Target, a putative addiction module toxin: MKTSGNKRYTIKYLKHVIKRNIPSLPEDIKPSIKEAIKEYLETDPIASGVSLRNRLKGYRRIRVGDYRIVYRVDTAKRIVTVVSIGHRDNIYNQAILDLLKR

Starting binder, a nanobody (VHH): EVQLVESGGGLVQPGGSLTLSCAASGFTISTAFMAWYRQAPGKKRELVAGIISDGDTGYADSVKGRFTISRDNAKNSVYLQMNSLRAEDTAVYYCAALRIDGRTGDWTTYWGQGTLVTVSS

Residues are numbered sequentially along each chain, not by an antibody scheme. All structures and outcomes described here are model predictions; none comes from experiment.

The site centres on a helical part of the target, where nonpolar I18, I22, P23, I33 and I37 lie among charged K15, K19, E27, K30 and K34, and extends to a strand bearing Y13. In the starting binder, CDR1 and CDR2 cover the region around target K15, I18 and K19, while CDR3 spans target Y13, I22 and the stretch from I33 to I37. From the binder's framework, Y37 and L47 meet target P23, and W111 rests against target E27.

## Trial 1: position 98

The mutation is L to F at position 98, a CDR3 residue that contacts target I22. It weakens predicted affinity relative to the starting design, which remains the running best. The variant cannot be placed reliably on the target; a rigid aromatic ring may be too bulky for the space leucine occupies.

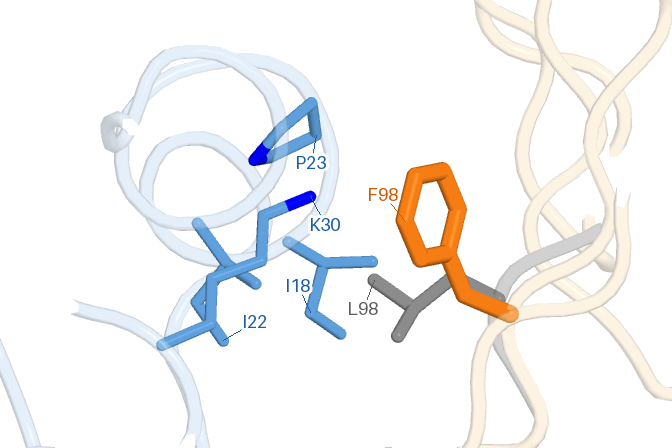
L to F at position 98, overlaid on the earlier design's pose, with the old side chain gray, the new one orange and target I18, I22, P23 and K30 blue. Only one of the repeated predictions is pictured each time, with dashes for its possible hydrogen bonds; only those that persist from model to model count as bonds in the text.

## Trial 2: positions 33 and 52

F to Y at position 33 in CDR1 accompanies I to L at position 52 in CDR2. Binder F33 lies against target I18, K19 and P23, and I52 against target K15 and K19. The pair is a predicted improvement on the running best, and both mutations are carried forward.

Y33 keeps the ring's contacts and adds a hydrogen bond to the backbone of target K19, while L52 additionally reaches target I18. Either could help, and this trial does not separate them.

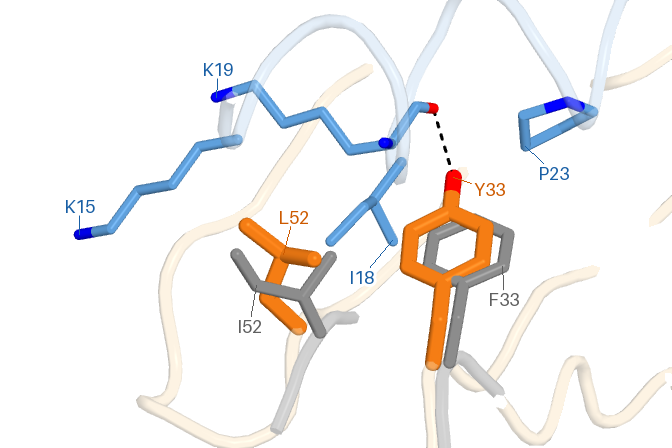
F to Y at position 33 and I to L at position 52, with target K15, I18, K19 and P23.

## Trial 3: position 56

Consider D to G at position 56 in CDR2, where the aspartate, initially paired with target K15, now forms a salt bridge with target K19. Modelled binding worsens greatly, and no dependable bound arrangement emerges. Losing a negative charge beside these lysines is a likely cause, and glycine may also loosen the loop.

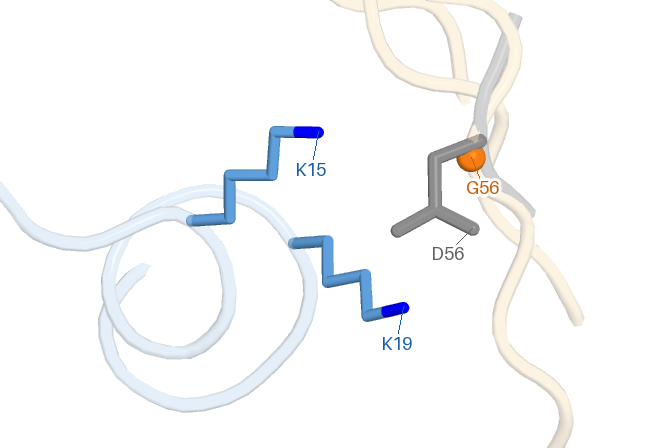
D to G at position 56, overlaid on the earlier pose, with target K15 and K19.

## Trial 4: position 33

Y to L at position 33 replaces the residue that covers target I18, K19 and P23 and hydrogen-bonds to the K19 backbone. In predicted binding, the variant is severely impaired. Its placement is uncertain, but leucine has neither a flat ring nor a hydroxyl, so hydrophobicity alone appears insufficient here.

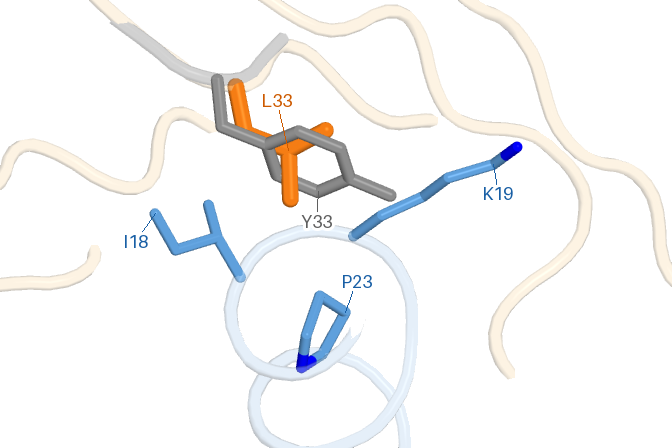
Y to L at position 33, with target I18, K19 and P23.

## Trial 5: position 105

G to D at position 105 alters a CDR3 residue that makes a backbone hydrogen bond with target Y13. The mutation weakens computed affinity and is not kept. The new carboxylate sits near target E42, and repulsion between the like charges plausibly contributes.

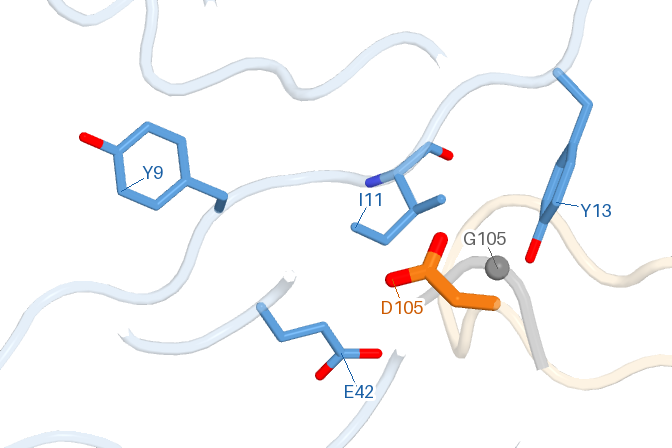
G to D at position 105, with target Y9, I11, Y13 and E42.

## Trial 6: position 109

The mutation is T to D at position 109 in CDR3, where threonine only grazes target K30. The prediction is a large improvement on the running best, and D109 is carried forward.

The aspartate forms a salt bridge with target K30, which apparently outweighs its closeness to the like-charged target E27. Elsewhere in the loop, binder R103 gains a backbone-to-backbone hydrogen bond with target I11, so some of the benefit may come from a better-seated CDR3.

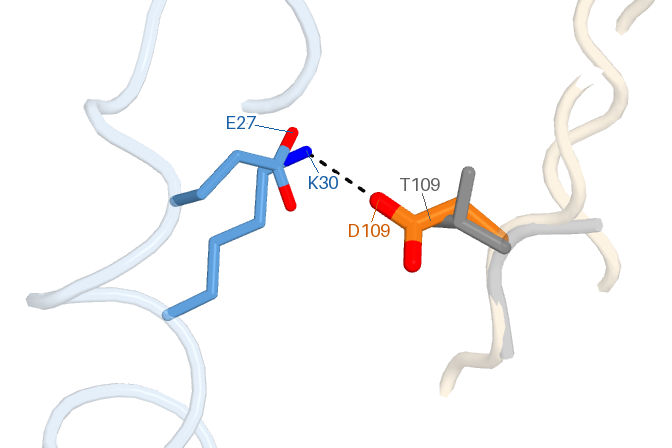
T to D at position 109, with target E27 and K30.

## Trial 7: position 109

Consider D to P at position 109, which replaces the aspartate paired with target K30 and close to target E27. Predicted binding is far worse, and the complex has no reliable geometry. Proline cannot form the salt bridge, and its restricted backbone may also distort the end of CDR3.

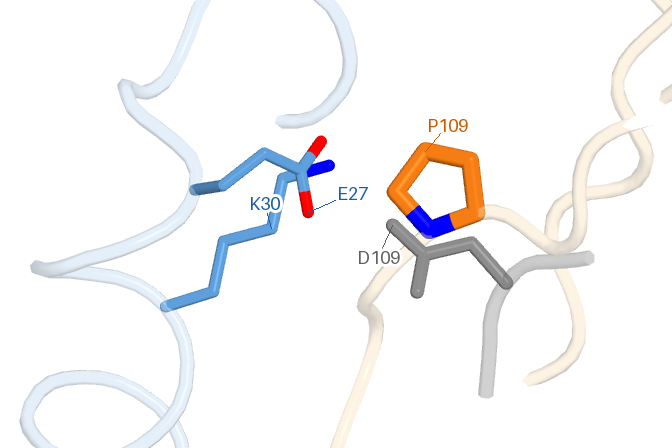
D to P at position 109, overlaid on the earlier pose, with target E27 and K30.

## Trial 8: position 105

G to N at position 105 puts a neutral amide on the residue whose backbone hydrogen bond links CDR3 to target Y13. Modelled binding is heavily impaired, with no trustworthy placement of the binder. Because asparagine is uncharged, repulsion from target E42 cannot be the whole explanation at this position. The loop may depend on a backbone shape that glycine adopts most easily.

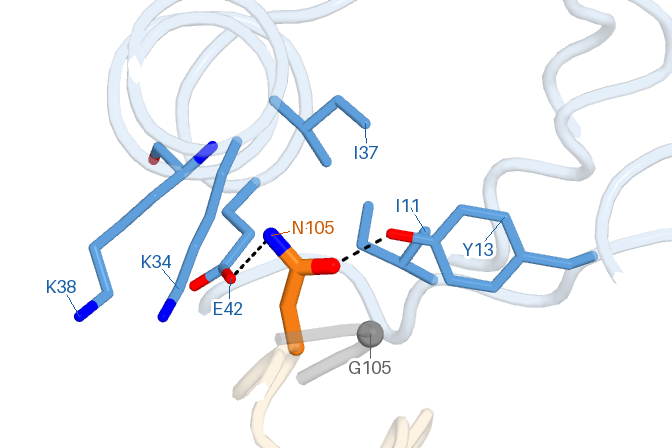
G to N at position 105, with target I11, Y13, K34, I37, K38 and E42.

## Trial 9: position 52

L to A at position 52 shortens the side chain lying against target K15, I18 and K19. This sharply weakens predicted affinity and leaves the bound arrangement unresolved. A methyl group is probably too short to cover the isoleucine and the nonpolar stems of the lysines.

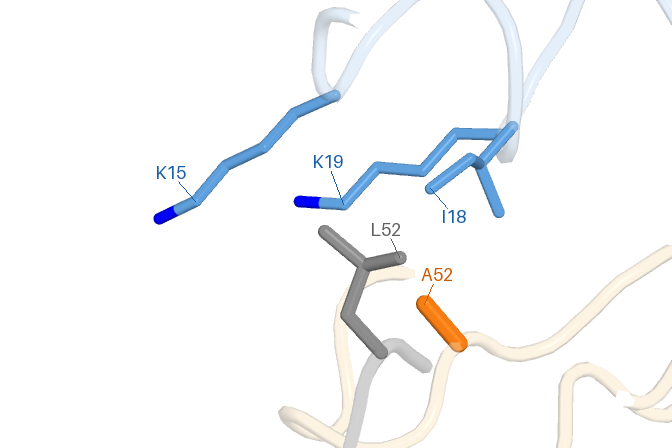
L to A at position 52, with target K15, I18 and K19.

## Trial 10: positions 33 and 52

Y to E at position 33 is combined with L to Y at position 52. The old residues together cover target K15, I18, K19 and P23, and Y33 hydrogen-bonds to the K19 backbone. The computed result is a large regression from the running best.

E33 touches only target I18, Y52 touches only target K19, and binder R103 loses its bond to target I11. A carboxylate may suit this nonpolar patch poorly, and a ring may not fit where leucine does, but the loss cannot be assigned to either mutation alone.

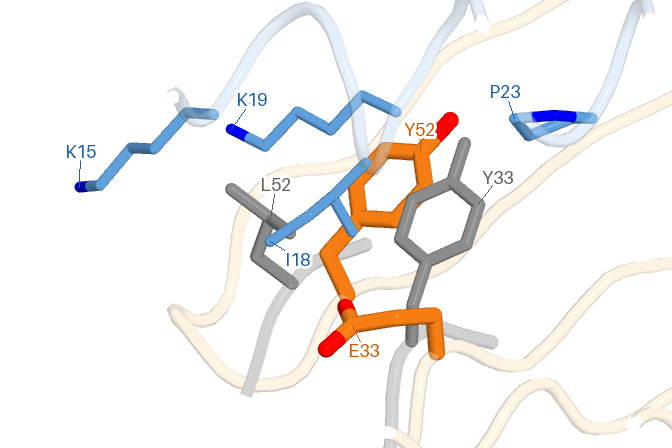
Y to E at position 33 and L to Y at position 52, with target K15, I18, K19 and P23.

## Trial 11: position 58

Consider G to Y at position 58 in CDR2, where glycine makes only marginal contact with target K19. Predicted binding improves, and Y58 joins the running best. The ring lies against target K19 and R20, and binder D56 now also packs against K19. The gain probably reflects coverage of these long basic side chains, which are good partners for an aromatic face.

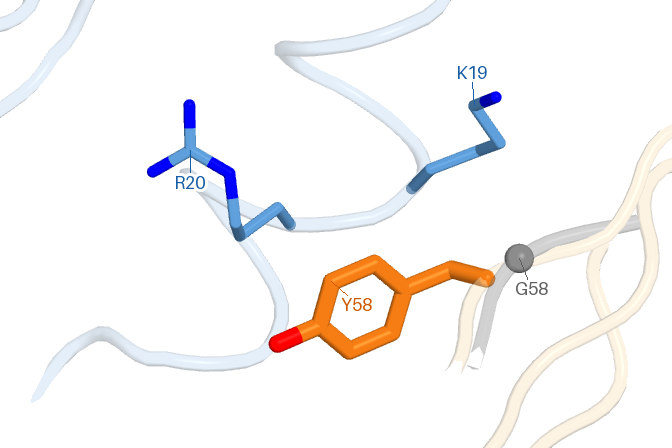
G to Y at position 58, with target K19 and R20.

## Trial 12: position 107

The mutation is W to D at position 107 in CDR3. In the running best, the tryptophan nestles among target I22, L25, K30, I33 and K34 and makes a backbone hydrogen bond with K34. The variant's expected binding is severely impaired, and its position on the target is undetermined. Despite the nearby lysines, a small acid presumably cannot replace a large ring on a mostly nonpolar surface.

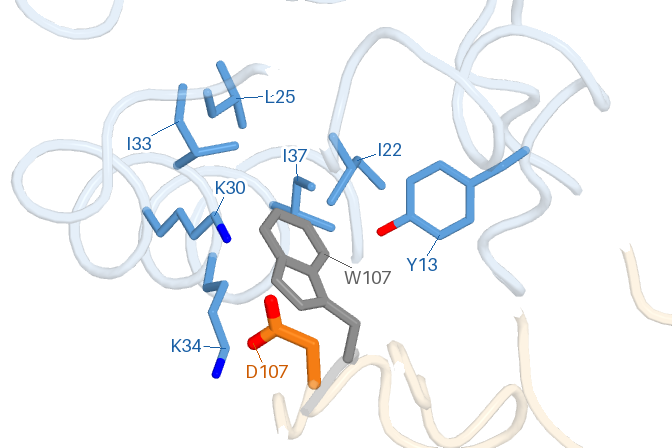
W to D at position 107, overlaid on the earlier pose, with target Y13, I22, L25, K30, I33, K34 and I37.

## Trial 13: position 53

S to G at position 53 changes a CDR2 residue with no persistent target contact. It leaves predicted affinity about as it is, and the running best keeps serine. Glycine does not engage the target consistently either, which probably explains the indifference.

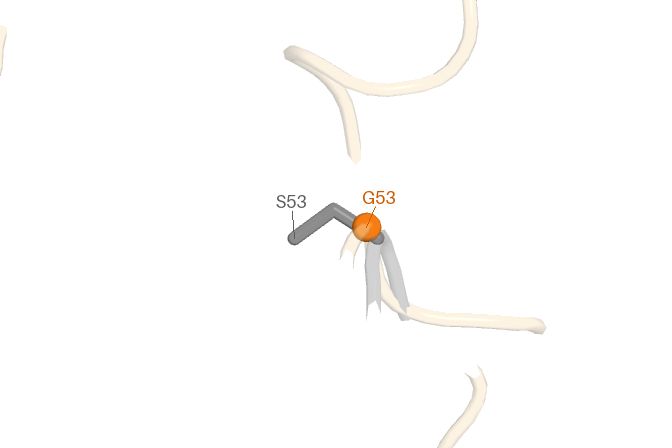
S to G at position 53, with no target residue near enough to be drawn.

## Trial 14: position 105

G to W at position 105 places the largest side chain on the residue that bonds through the backbone to target Y13. The prediction is a regression from the running best.

W105 keeps that bond, contacts target I11, K34, I37, K38 and E42, and hydrogen-bonds to E42. However, binder R103 loses its bond to target I11, and binder W107 loses contact with target L25. The added contacts seem to come at the expense of the loop's fit, consistent with a conformational role for glycine.

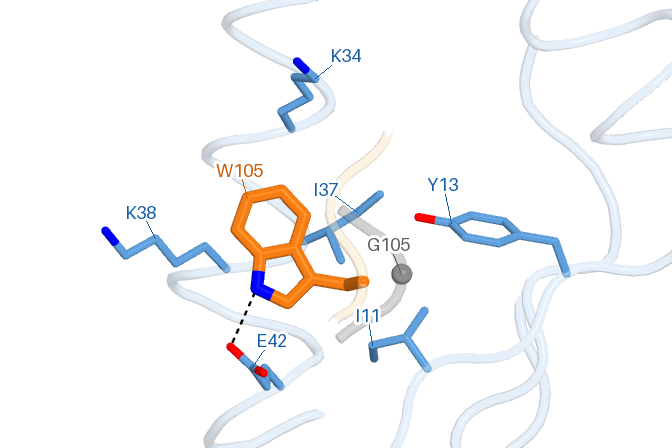
G to W at position 105, with target I11, Y13, K34, I37, K38 and E42.

## Trial 15: position 33

Consider again Y to L at position 33, now in a binder carrying D109 and Y58. The tyrosine still contacts target I18, K19 and P23 and bonds to the K19 backbone. Modelled binding worsens greatly, and no well-defined complex results. The gains made elsewhere apparently do not compensate for losing the ring and its hydroxyl.

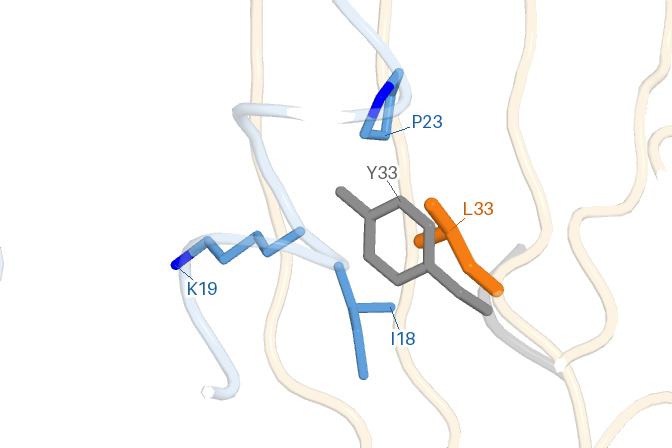
Y to L at position 33, with target I18, K19 and P23.

## Trial 16: position 107

W to E at position 107 replaces the indole set among target I22, L25, K30, I33 and K34. Predicted binding is heavily impaired, and the new contacts cannot be assigned with confidence. Glutamate reaches further than aspartate yet fares similarly, suggesting that this position needs broad nonpolar contact.

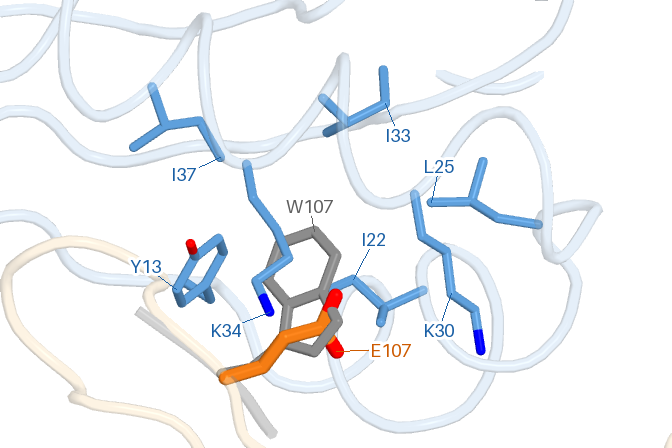
W to E at position 107, overlaid on the earlier pose, with target Y13, I22, L25, K30, I33, K34 and I37.

## Trial 17: position 33

Y to F at position 33 restores the starting residue, removing only the hydroxyl that bonds to the backbone of target K19. The mutation greatly weakens computed affinity.

F33 still covers target I18, K19 and P23, but the hydrogen bond is gone. Also lost are the packing of binder D56 against target K19, the bond from binder R103 to target I11, and the contact of binder W107 with target L25. This comparison isolates the hydroxyl, which may help hold the whole binder in register.

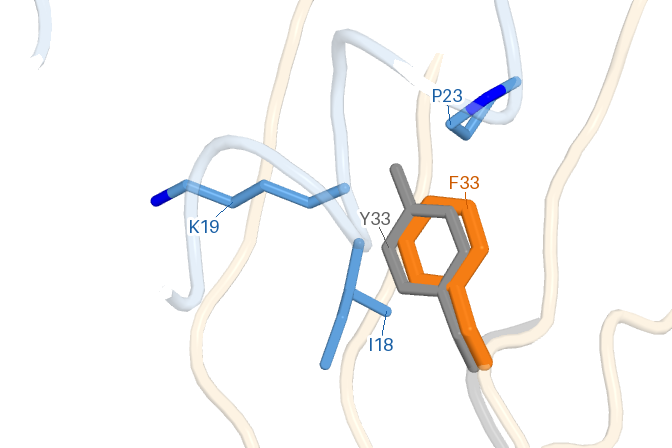
Y to F at position 33, with target I18, K19 and P23.

## Trial 18: position 103

The mutation is R to Y at position 103, a CDR3 residue whose backbone pairs with that of target I11. It is a predicted regression from the running best. Y103 merely brushes target T10; binder W107 loses contact with target L25, while binder W111 gains contact with target E27. The loop may shift, though the contacts do not explain why a backbone bond should depend on arginine.

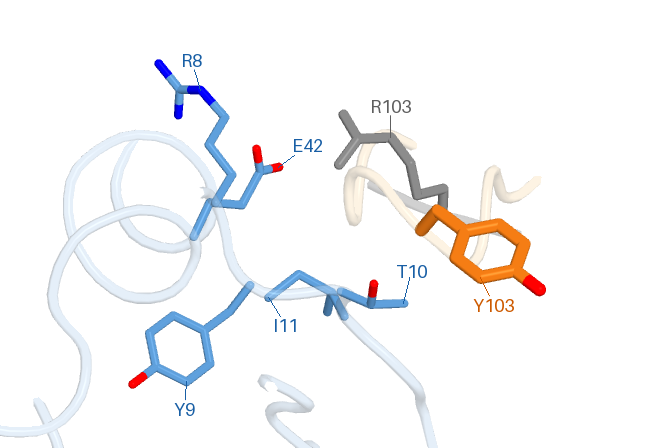
R to Y at position 103, with target R8, Y9, T10, I11 and E42.

## Trial 19: positions 52 and 105

Consider L to N at position 52 together with G to I at position 105. The leucine covers target K15, I18 and K19, and the glycine has a backbone hydrogen bond with target Y13. Predicted binding is far worse, with no credible docked arrangement. A polar amide may pack poorly at 52, and a branched residue may strain the loop at 105, but their effects are not separated.

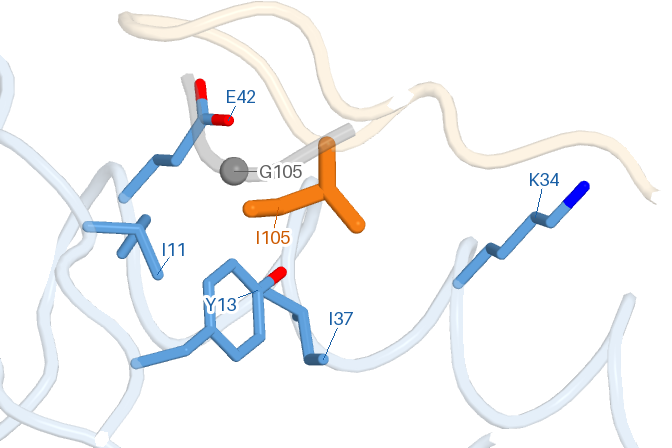
G to I at position 105, with target I11, Y13, K34, I37 and E42.

## The best design and the target's preferences

The best design overall is the variant from trial 11: EVQLVESGGGLVQPGGSLTLSCAASGFTISTAYMAWYRQAPGKKRELVAGILSDGDTYYADSVKGRFTISRDNAKNSVYLQMNSLRAEDTAVYYCAALRIDGRTGDWTDYWGQGTLVTVSS

It carries F to Y at position 33, I to L at position 52, G to Y at position 58 and T to D at position 109. Its predicted binding is far better than that of the starting design, and its interface is modelled with confidence.

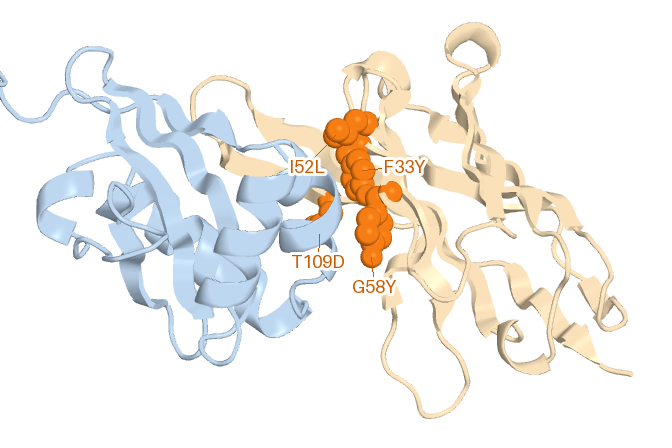
The whole final complex, with the target pale blue, the binder pale orange and the side chains that differ from the start as orange spheres.

The predictions favor a binder that covers the target's nonpolar helical surface with well-fitted side chains. Position 33 calls for tyrosine, with its ring on target I18, K19 and P23 and its hydroxyl bonded to the K19 backbone. Position 107 calls for a large nonpolar group such as tryptophan, against target I22, L25 and I33. Leucine is preferred to the smaller alanine at 52 and to the larger phenylalanine at 98.

Around this core, the predictions favor aspartates at 56 and 109, paired with target K19 and K30, and tyrosine at 58 against target K19 and R20. The final model also has salt bridges from binder D54 to target K15 and from binder R45 to target E27, although no trial tests them. Along the target's strand, binder G102, R103 and G105 make backbone hydrogen bonds with K12, I11 and Y13 respectively, and the predictions favor keeping arginine at 103 and glycine at 105.

The changes to avoid, by these predictions, are removing the hydroxyl or ring at 33, placing an acid at 107, giving up the acids at 56 or 109, and adding a side chain at 105, even one that makes new contacts of its own.